The target is a DUF3151 domain-containing protein from Actinomycetes, possibly just one domain of it.

Target sequence: MESYAYARTGYHRGLDALRRSGWKGHGPVPWEHEPNRGFLRALHALARAAQAIGEQDEYERCTQFLKDSSPAAAQTLG

Starting nanobody, numbered sequentially along the chain: QVQLVESGGGLVQPGGSLRLSCAASGFTIKYYNMAWFRQAPGKEREGVSWLFERQGYETYVDSVKDRFTISRHNANNTVYLQMNMLKPEDTAIYYCAASEDKGFDEGEEAYDYWGQGTQVTVSS

The predicted pose of the binder on its target:
């Protein structure tokens, strides 16, 4: 598992890219759209990293954000 | 009663550091977007740093990148702005703001609650 700091850097870059494309920070990020998968994987990795260091609130935020953004990704990445 | 109270401002020499605090009461910052804005004499108020809570994402105006760090401490309901490598151009009243919005809106129009401001003066 990547350290939390490394996972957060990748996640932040993914969000930078989504913001540049016009995403408002909420709403669907479909898993079936291949360019979204980097962000969705980074968000999943961040959730796992937060869990590993006992940051329960961060783990819950990330997990819920993943489910809200892409139920398909949440299912696939488990 | 919702209230934001800034502190930590003061006079500092160029290259110095200050840490601003924004203590919130009447609501829990954990669920809000938080931001710092500043207004220099004779200028319009501008955004400095934003913390987008739902996305766990922070960003900065270009002029302060790598020098300023926004953070929060949920247990004491406080947001911080660590300001390093301060320049005379950073002289301004700094305001803390909070938004119920769930997106990436950076404009002051998106912010519902405001503090009274704290003066930061960087004197050469």
């Amino acid at each position: 598992m990547e350290s939390y700091a490394y996972a957060r850097t990748g996640y932040h870059r993914g969000l930078d890219a989504l913001r540049r494309s016009g995403w408002k920070g909420h709403g669907p990020v479909p898993w079936e759209h291949e360019p979204n998968r980097g962000f969705l994987r980074a968000l999943h990795a961040l959730a796992r990293a937060a869990q590993a260091i006992g940051e329960q609130d961060e783990y819950e935020r990330c997990t819920q954000f993943l489910k809200d953004s892409s139920p398909a990704a949440a299912q696939t990445l488990g | 009663q919702v209230q934001l109270v800034e502190s930590g401002g003061g006079l500092v020499q160029p290259g110095g550091s200050l840490r601003l605090s924004c203590a919130a009461s009447g609501f829990t910052i954990k669920y809000y977007n938080m931001a710092w804005f500043r207004q220099a004499p004779g200028k319009e108020r501008e955004g400095v740093s934003w913390l987008f809570e739902r996305q766990g994402y922070e960003t900065y105006v270009d002029s302060v990148k790598d020098r300023f760090t926004i953070s929060r401490h949920n247990a004491n309901n406080t947001v911080y702005l660590q300001m390093n490598m301060l320049k005379p151009e950073d002289t301004a009243i700094y305001y803390c703001a909070a938004s119920e919005d769930k997106g990436f809106d950076e404009g002051e129009e998106a912010y519902d609650y405001w503090g009274q401001g704290t003066q930061v003066t960087v004197s050469s």

Every structure and binding outcome here comes from computational prediction rather than measurement.

## Round 1

Could tyrosine 57 to glutamine, with glycine 103 to aspartate, give the binder a tighter hold? No, the predicted hold is looser. In CDR2, Tyr57 lies against the target's His12, Leu15, Asp16 and Arg19, hydrogen bonding to the last two; Gly103, in CDR3, only grazes the target. The variant cannot be placed confidently, and neither substitution can be blamed alone. The starting design remains the incumbent.

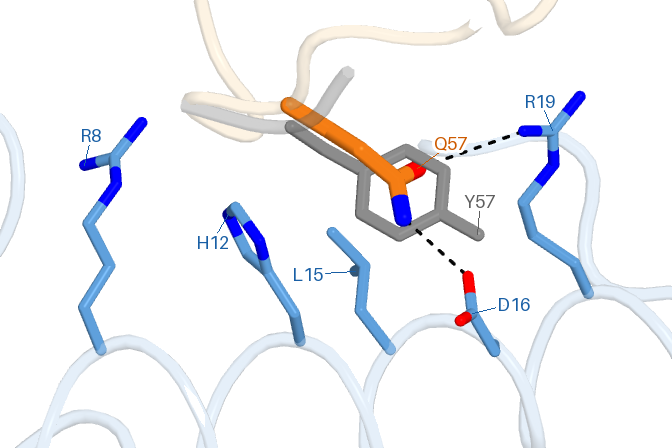
Tyrosine 57 to glutamine near target His12, Leu15, Asp16 and Arg19, with the old side chain gray, the new one orange and target residues blue. These views use one predicted model apiece and draw its polar contacts as dashes; a bond that most other predictions lack is treated as absent in the text.

## Round 2

Is the glycine 56 to asparagine variant expected to keep, gain or lose binding? It is likely to gain. This CDR2 position keeps its backbone hydrogen bond to target Arg8, while the new side chain hydrogen bonds to target Glu58 and rests against target Arg61, plausibly using space glycine leaves empty. Elsewhere, binder Thr59 gains a hydrogen bond to target Arg19, and binder Lys30 stops packing against target Asp57. This variant becomes the incumbent.

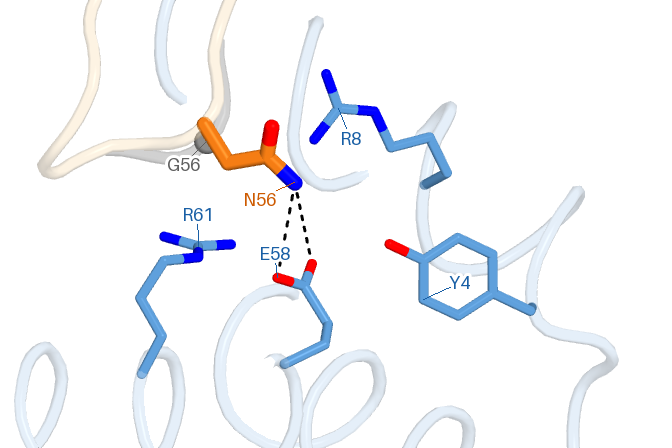
Glycine 56 to asparagine, with target Arg8, Glu58 and Arg61.

## Round 3

Is binding preserved with glutamate 58 to lysine plus phenylalanine 104 to methionine? No, predicted binding falls sharply. The binder's Glu58, in CDR2, forms a salt bridge with target Arg8, and its Phe104, in CDR3, covers target Arg19, Trp23, Lys24 and Gly25. Reversing the charge or losing the ring could each hurt, but no reliable complex emerges to separate them. The incumbent stays.

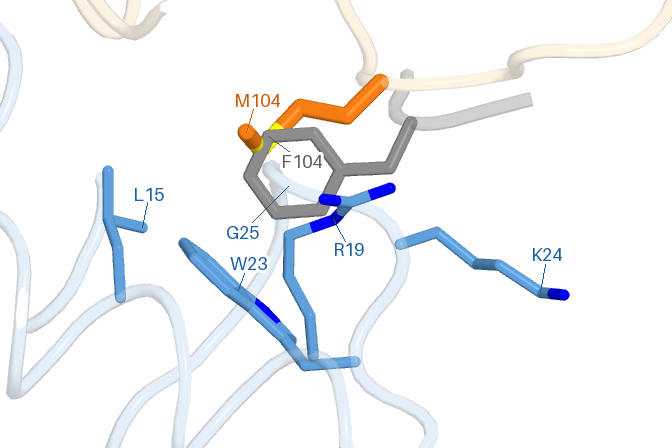
Phenylalanine 104 to methionine, with target Arg19, Trp23, Lys24 and Gly25.

## Round 4

Say we make tyrosine 57 to lysine: gain, loss or no real change? A large predicted loss. The binding mode becomes uncertain. Lysine could in principle pair with target Asp16, but it probably cannot replace the flat ring against target His12 and Leu15, and it brings positive charge near Arg19. The substitution is dropped.

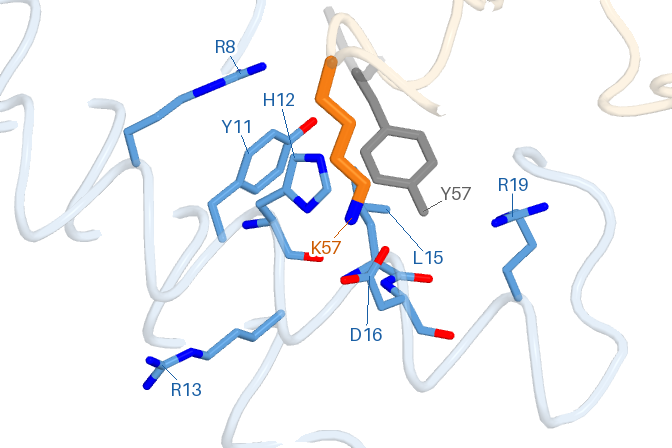
Tyrosine 57 to lysine, laid onto the earlier design's pose, near target His12, Leu15, Asp16 and Arg19.

## Round 5

What does arginine 54 to leucine, with tyrosine 57 to serine, do to the complex? It greatly weakens the predicted binding. Arg54, in CDR2, hydrogen bonds to target Arg61 through its backbone, which leucine could also offer. Serine lacks Tyr57's ring and reach, making it the likelier culprit, though the variant has no dependable pose to check. Neither is kept.

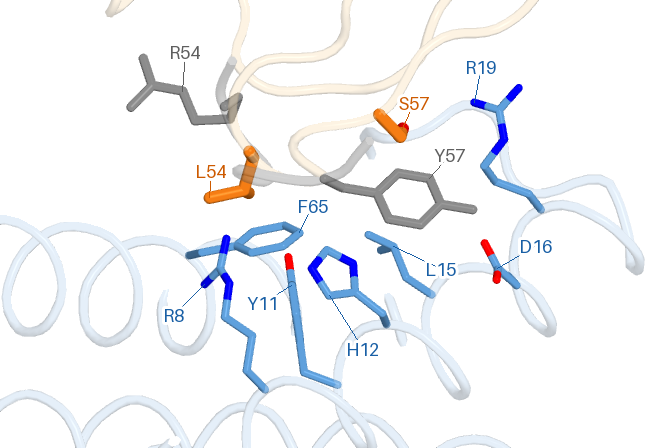
Arginine 54 to leucine and tyrosine 57 to serine, with target His12, Leu15, Asp16 and Phe65.

## Round 6

Is glutamate 58 to leucine tolerated without loss of affinity? No, predicted affinity drops. Binder Glu58 pairs with target Arg8 and makes a backbone hydrogen bond to target His12. Leucine cannot form the salt bridge, which may be why its placement is uncertain. Glutamate stays.

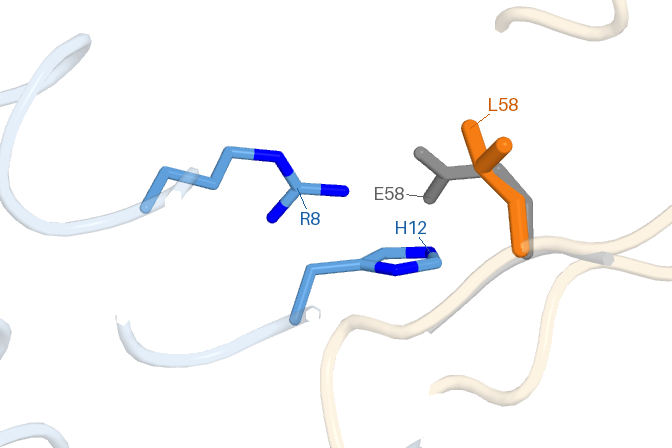
Glutamate 58 to leucine, with target Arg8 and His12.

## Round 7

Could glycine 103 to tyrosine tighten the hold? No, the modelled hold stays similar. Glycine merely brushes target Lys24 and His26, whereas tyrosine settles against His26. There is apparently room for a ring, but no clear reward, so the incumbent stands.

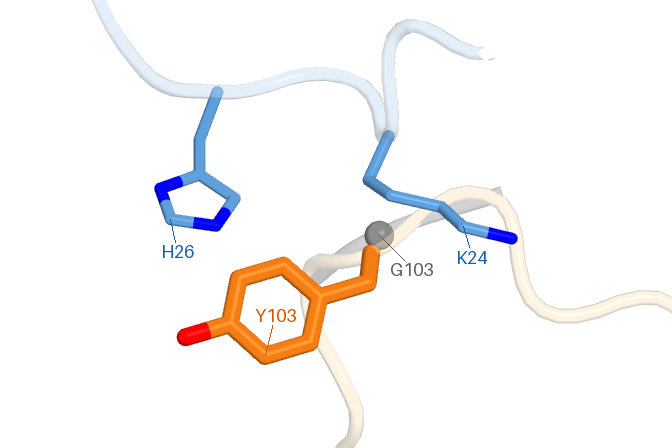
Glycine 103 to tyrosine, with target Lys24 and His26.

## Round 8

Is the phenylalanine 104 to proline variant expected to keep, gain or lose binding? It is likely to lose heavily. Besides packing against the target's loop, Phe104 shares a backbone-to-backbone hydrogen bond with target Lys24. Proline lacks both the aromatic ring and a backbone NH, and either absence might explain why no convincing complex appears. Phenylalanine stays.

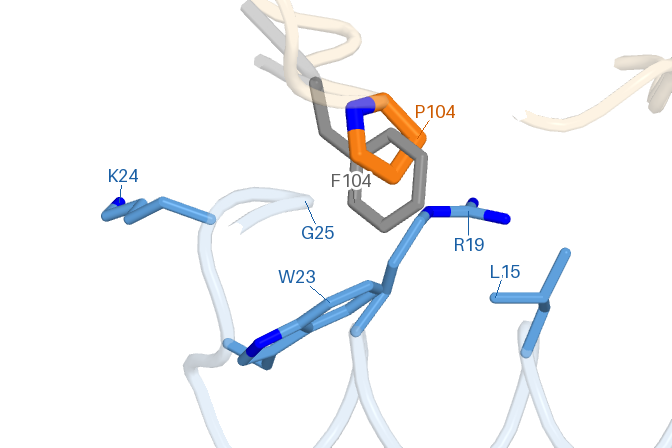
Phenylalanine 104 to proline, with target Arg19, Trp23, Lys24 and Gly25.

## Round 9

Is binding preserved with glutamate 58 to glycine? No, it is predicted to be much reduced, with no trustworthy pose. Glycine removes the salt bridge to target Arg8, and its flexibility may also unsettle the backbone facing target His12. The incumbent is unchanged.

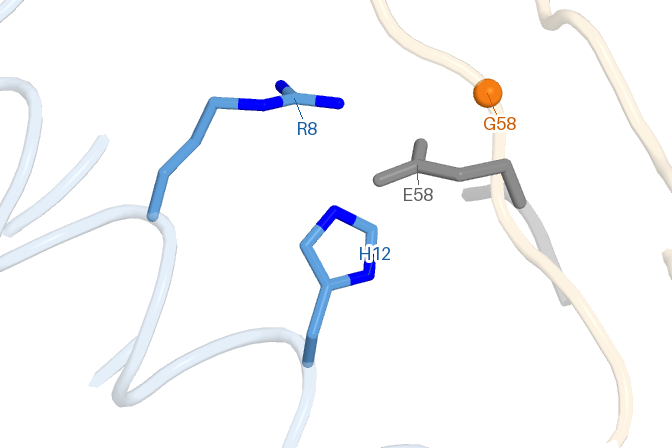
Glutamate 58 to glycine, with target Arg8 and His12.

## Round 10

Say we introduce glutamate 58 to arginine: gain, loss or no real change? A predicted loss, again without a well-defined complex. Arginine would face target Arg8 with a like charge. Since uncharged leucine and glycine also lose, the missing salt bridge is a better shared explanation than repulsion. Glutamate is retained.

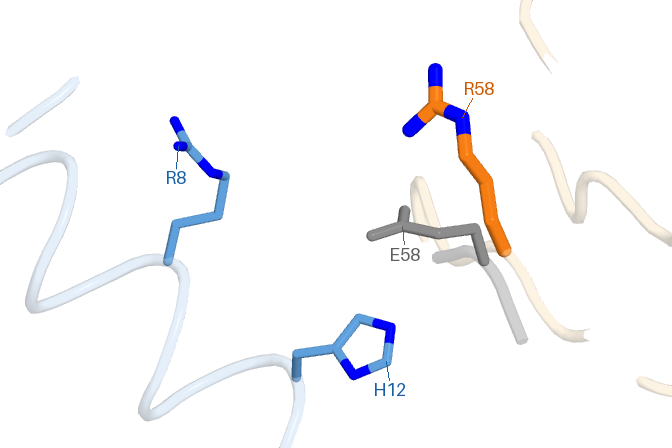
Glutamate 58 to arginine, with target Arg8 and His12.

## Round 11

What does glutamine 55 to leucine do to the complex? It strengthens it in the prediction. This CDR2 position keeps its backbone hydrogen bonds to target Tyr11 and Arg61 and its contact with Phe65, but trades target Gly25 for Trp23. A hydrophobic side chain seems to suit these aromatic neighbours. Binder Arg54 takes over glutamine's hydrogen bond to the Gly25 backbone. Binder Tyr57 and Thr59 lose their hydrogen bonds to target Arg19, and Tyr57 its packing against Asp16. This is the new incumbent.

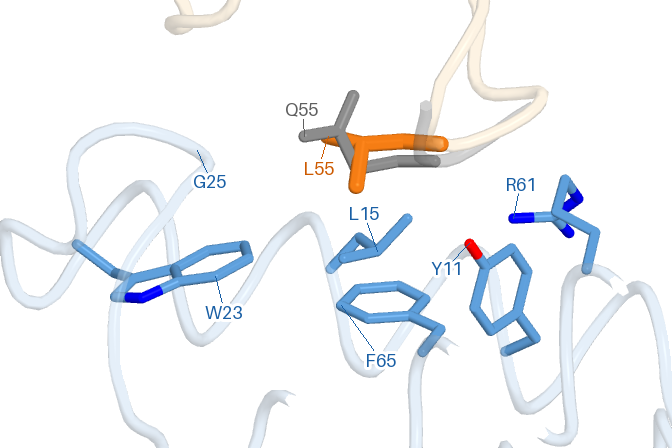
Glutamine 55 to leucine, with target Tyr11, Trp23, Gly25, Arg61 and Phe65.

## Round 12

Is methionine 34 to phenylalanine, with tyrosine 57 to lysine, tolerated? No, much of the predicted affinity is lost, and the pose is unresolved. Met34, in CDR1, makes no lasting target contact. Lysine 57 already fares badly alone, so losing the ring against target His12 and Leu15 could suffice as the cause. Both are discarded.

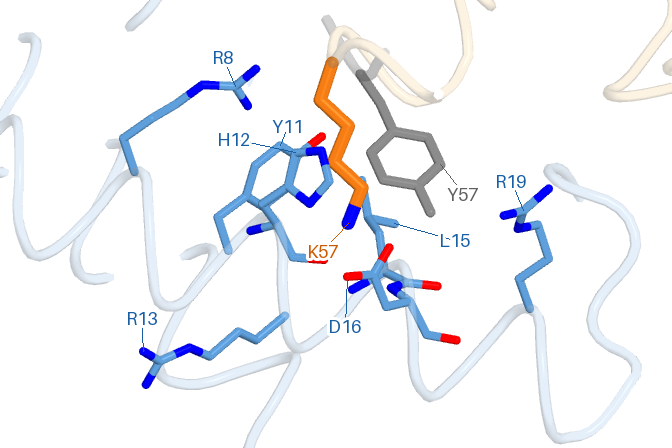
Tyrosine 57 to lysine, laid onto the earlier design's pose, near target His12, Leu15 and Asp16.

## Round 13

Could leucine 55 to threonine, with glycine 103 to serine, tighten the hold? No, the computed hold is far looser. Threonine keeps leucine's contacts and adds target Leu15, serine still only skims target Lys24 and His26, and binder Tyr57 regains packing against target Asp16. These contacts do not explain the drop. The incumbent remains.

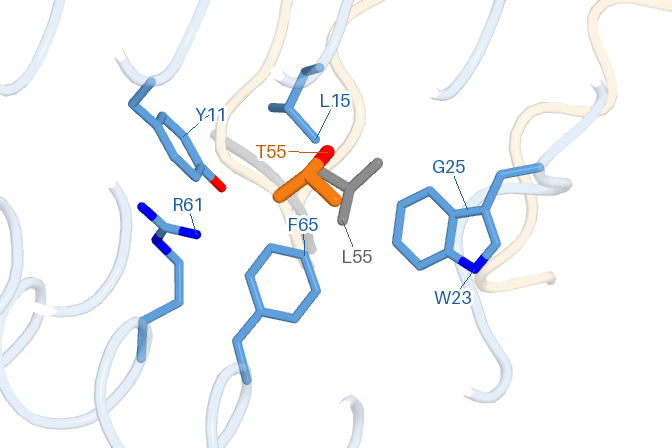
Leucine 55 to threonine, with target Leu15, Trp23 and Phe65.

## Round 14

With isoleucine 29 to serine and aspartate 105 to glutamate, is the binder expected to keep, gain or lose binding? It is likely to gain substantially. Neither position, in CDR1 and CDR3 respectively, touches the target steadily before or after. Binder Tyr57 recovers its packing against target Asp16, but so it does in round 13, leaving the gain unexplained by contacts. An indirect effect on loop shape is possible. The pair enters the incumbent together, with neither credited alone.

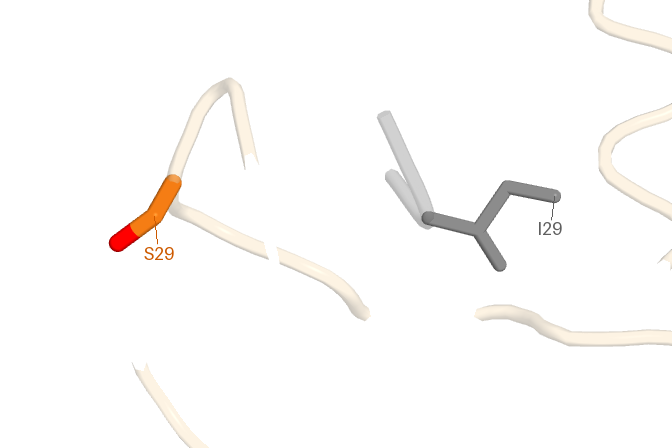
Isoleucine 29 to serine, with the old binder laid onto the new pose and no target residue near enough to draw.

## Round 15

Is binding preserved with asparagine 56 to tyrosine plus threonine 59 to serine? No, predicted binding is greatly reduced. Tyrosine leans on target Arg8, Glu58 and Arg61 but loses asparagine's hydrogen bond to that glutamate, and binder Leu55 loses its backbone bond to Arg61. Position 59 hardly reaches target Arg19 either way. Crowding by the ring is plausible, though not isolated. Neither substitution is kept.

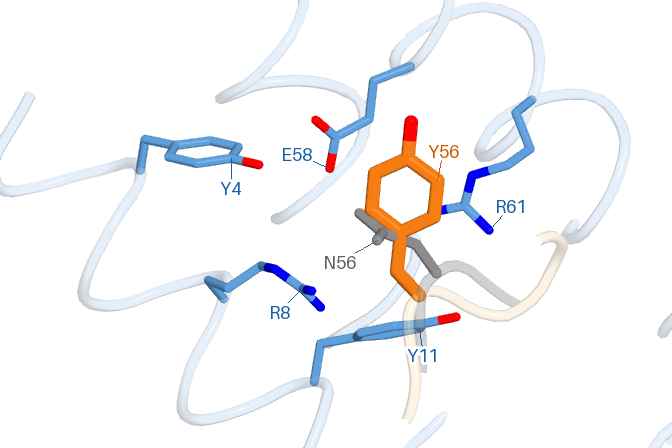
Asparagine 56 to tyrosine, with target Arg8, Glu58 and Arg61.

## Round 16

Say we make lysine 102 to tyrosine: gain, loss or no real change? A predicted loss. Both side chains at this CDR3 position only graze target His26, and binder Asn56 even adds a hydrogen bond to target Arg8, so the contacts offer no explanation. Lysine stays.

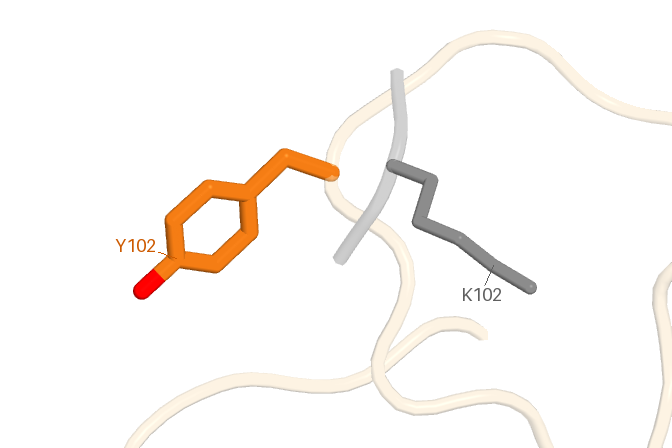
Lysine 102 to tyrosine, with no target residue near enough to draw.

## Round 17

What does glycine 103 to leucine do to the complex? It markedly weakens it in the model. Leucine presses against target Gly25 and His26, and binder Thr59 engages target Arg19. However, binder Arg54, Leu55 and Asn56 lose contacts with target Gly25, Trp23 and Arg61, respectively. Since tyrosine is tolerated here in an earlier incumbent, leucine's shape, more than its size, may be shifting CDR2. Glycine is retained.

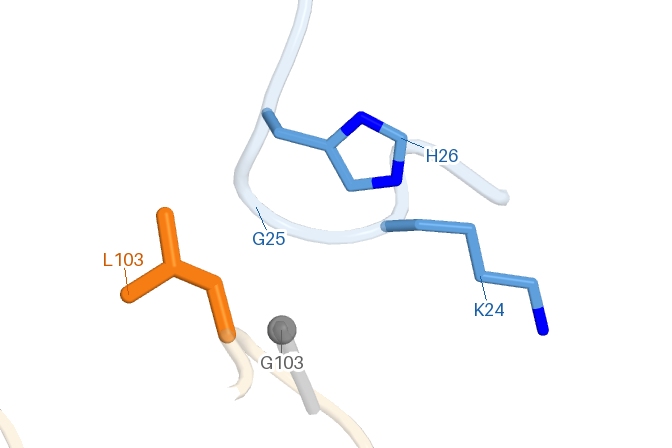
Glycine 103 to leucine, with target Lys24, Gly25 and His26.

## Round 18

Is leucine 55 to valine tolerated without loss of affinity? No, predicted affinity declines. Like threonine, valine keeps the backbone bonds, touches target Trp23 and Phe65, and adds Leu15, so no missing contact explains it. Both are shorter than leucine and branch nearer the backbone, and may fit less well. The incumbent stands.

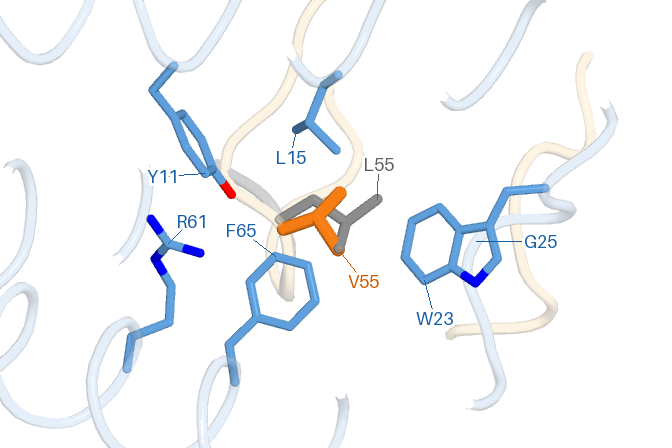
Leucine 55 to valine, with target Leu15, Trp23 and Phe65.

## What the predictions favor

The best design is the round 14 incumbent, carrying isoleucine 29 to serine, glutamine 55 to leucine, glycine 56 to asparagine and aspartate 105 to glutamate. It is predicted to bind far better than the starting design, with a confidently modelled interface.

Final sequence: QVQLVESGGGLVQPGGSLRLSCAASGFTSKYYNMAWFRQAPGKEREGVSWLFERLNYETYVDSVKDRFTISRHNANNTVYLQMNMLKPEDTAIYYCAASEDKGFEEGEEAYDYWGQGTQVTVSS

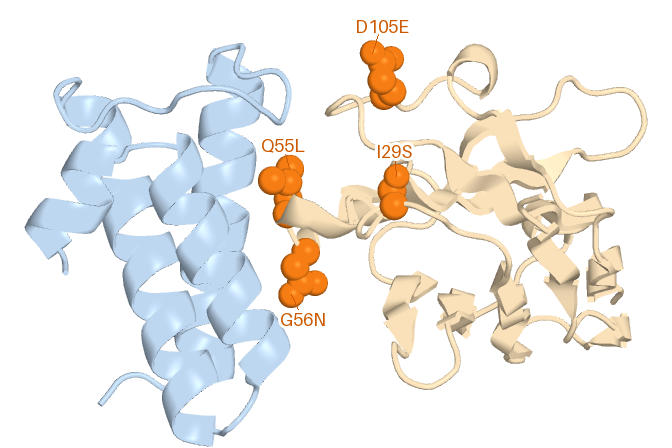
The final complex, with the target pale blue, the binder pale orange and side chains that differ from the start as orange spheres.

Binder positions 54 to 58 carry much of the interface. The predictions favor leucine at 55 against target Trp23 and Phe65, a compact hydrogen-bonding side chain at 56 facing target Glu58, tyrosine at 57 across target His12, Leu15 and Asp16, and glutamate at 58 for target Arg8. Backbone hydrogen bonds tie this stretch to target Arg8, Tyr11, His12 and Arg61, while binder Arg54 reaches target Gly25.

In CDR3, the favored design keeps aromatic Phe104 against the target's Trp23 to Gly25 loop, and Glu106, never varied, in a salt bridge with target Arg19. Ser29 and Glu105 are favored as a pair, despite making no steady target contact.

The predictions argue against losing the ring at 57 or the acid at 58, and against valine at 55, tyrosine at 102, leucine at 103 and proline at 104. Threonine at 55 and tyrosine at 56 are suspect, though tried only alongside other substitutions. Extra contacts alone do not ensure better predicted binding.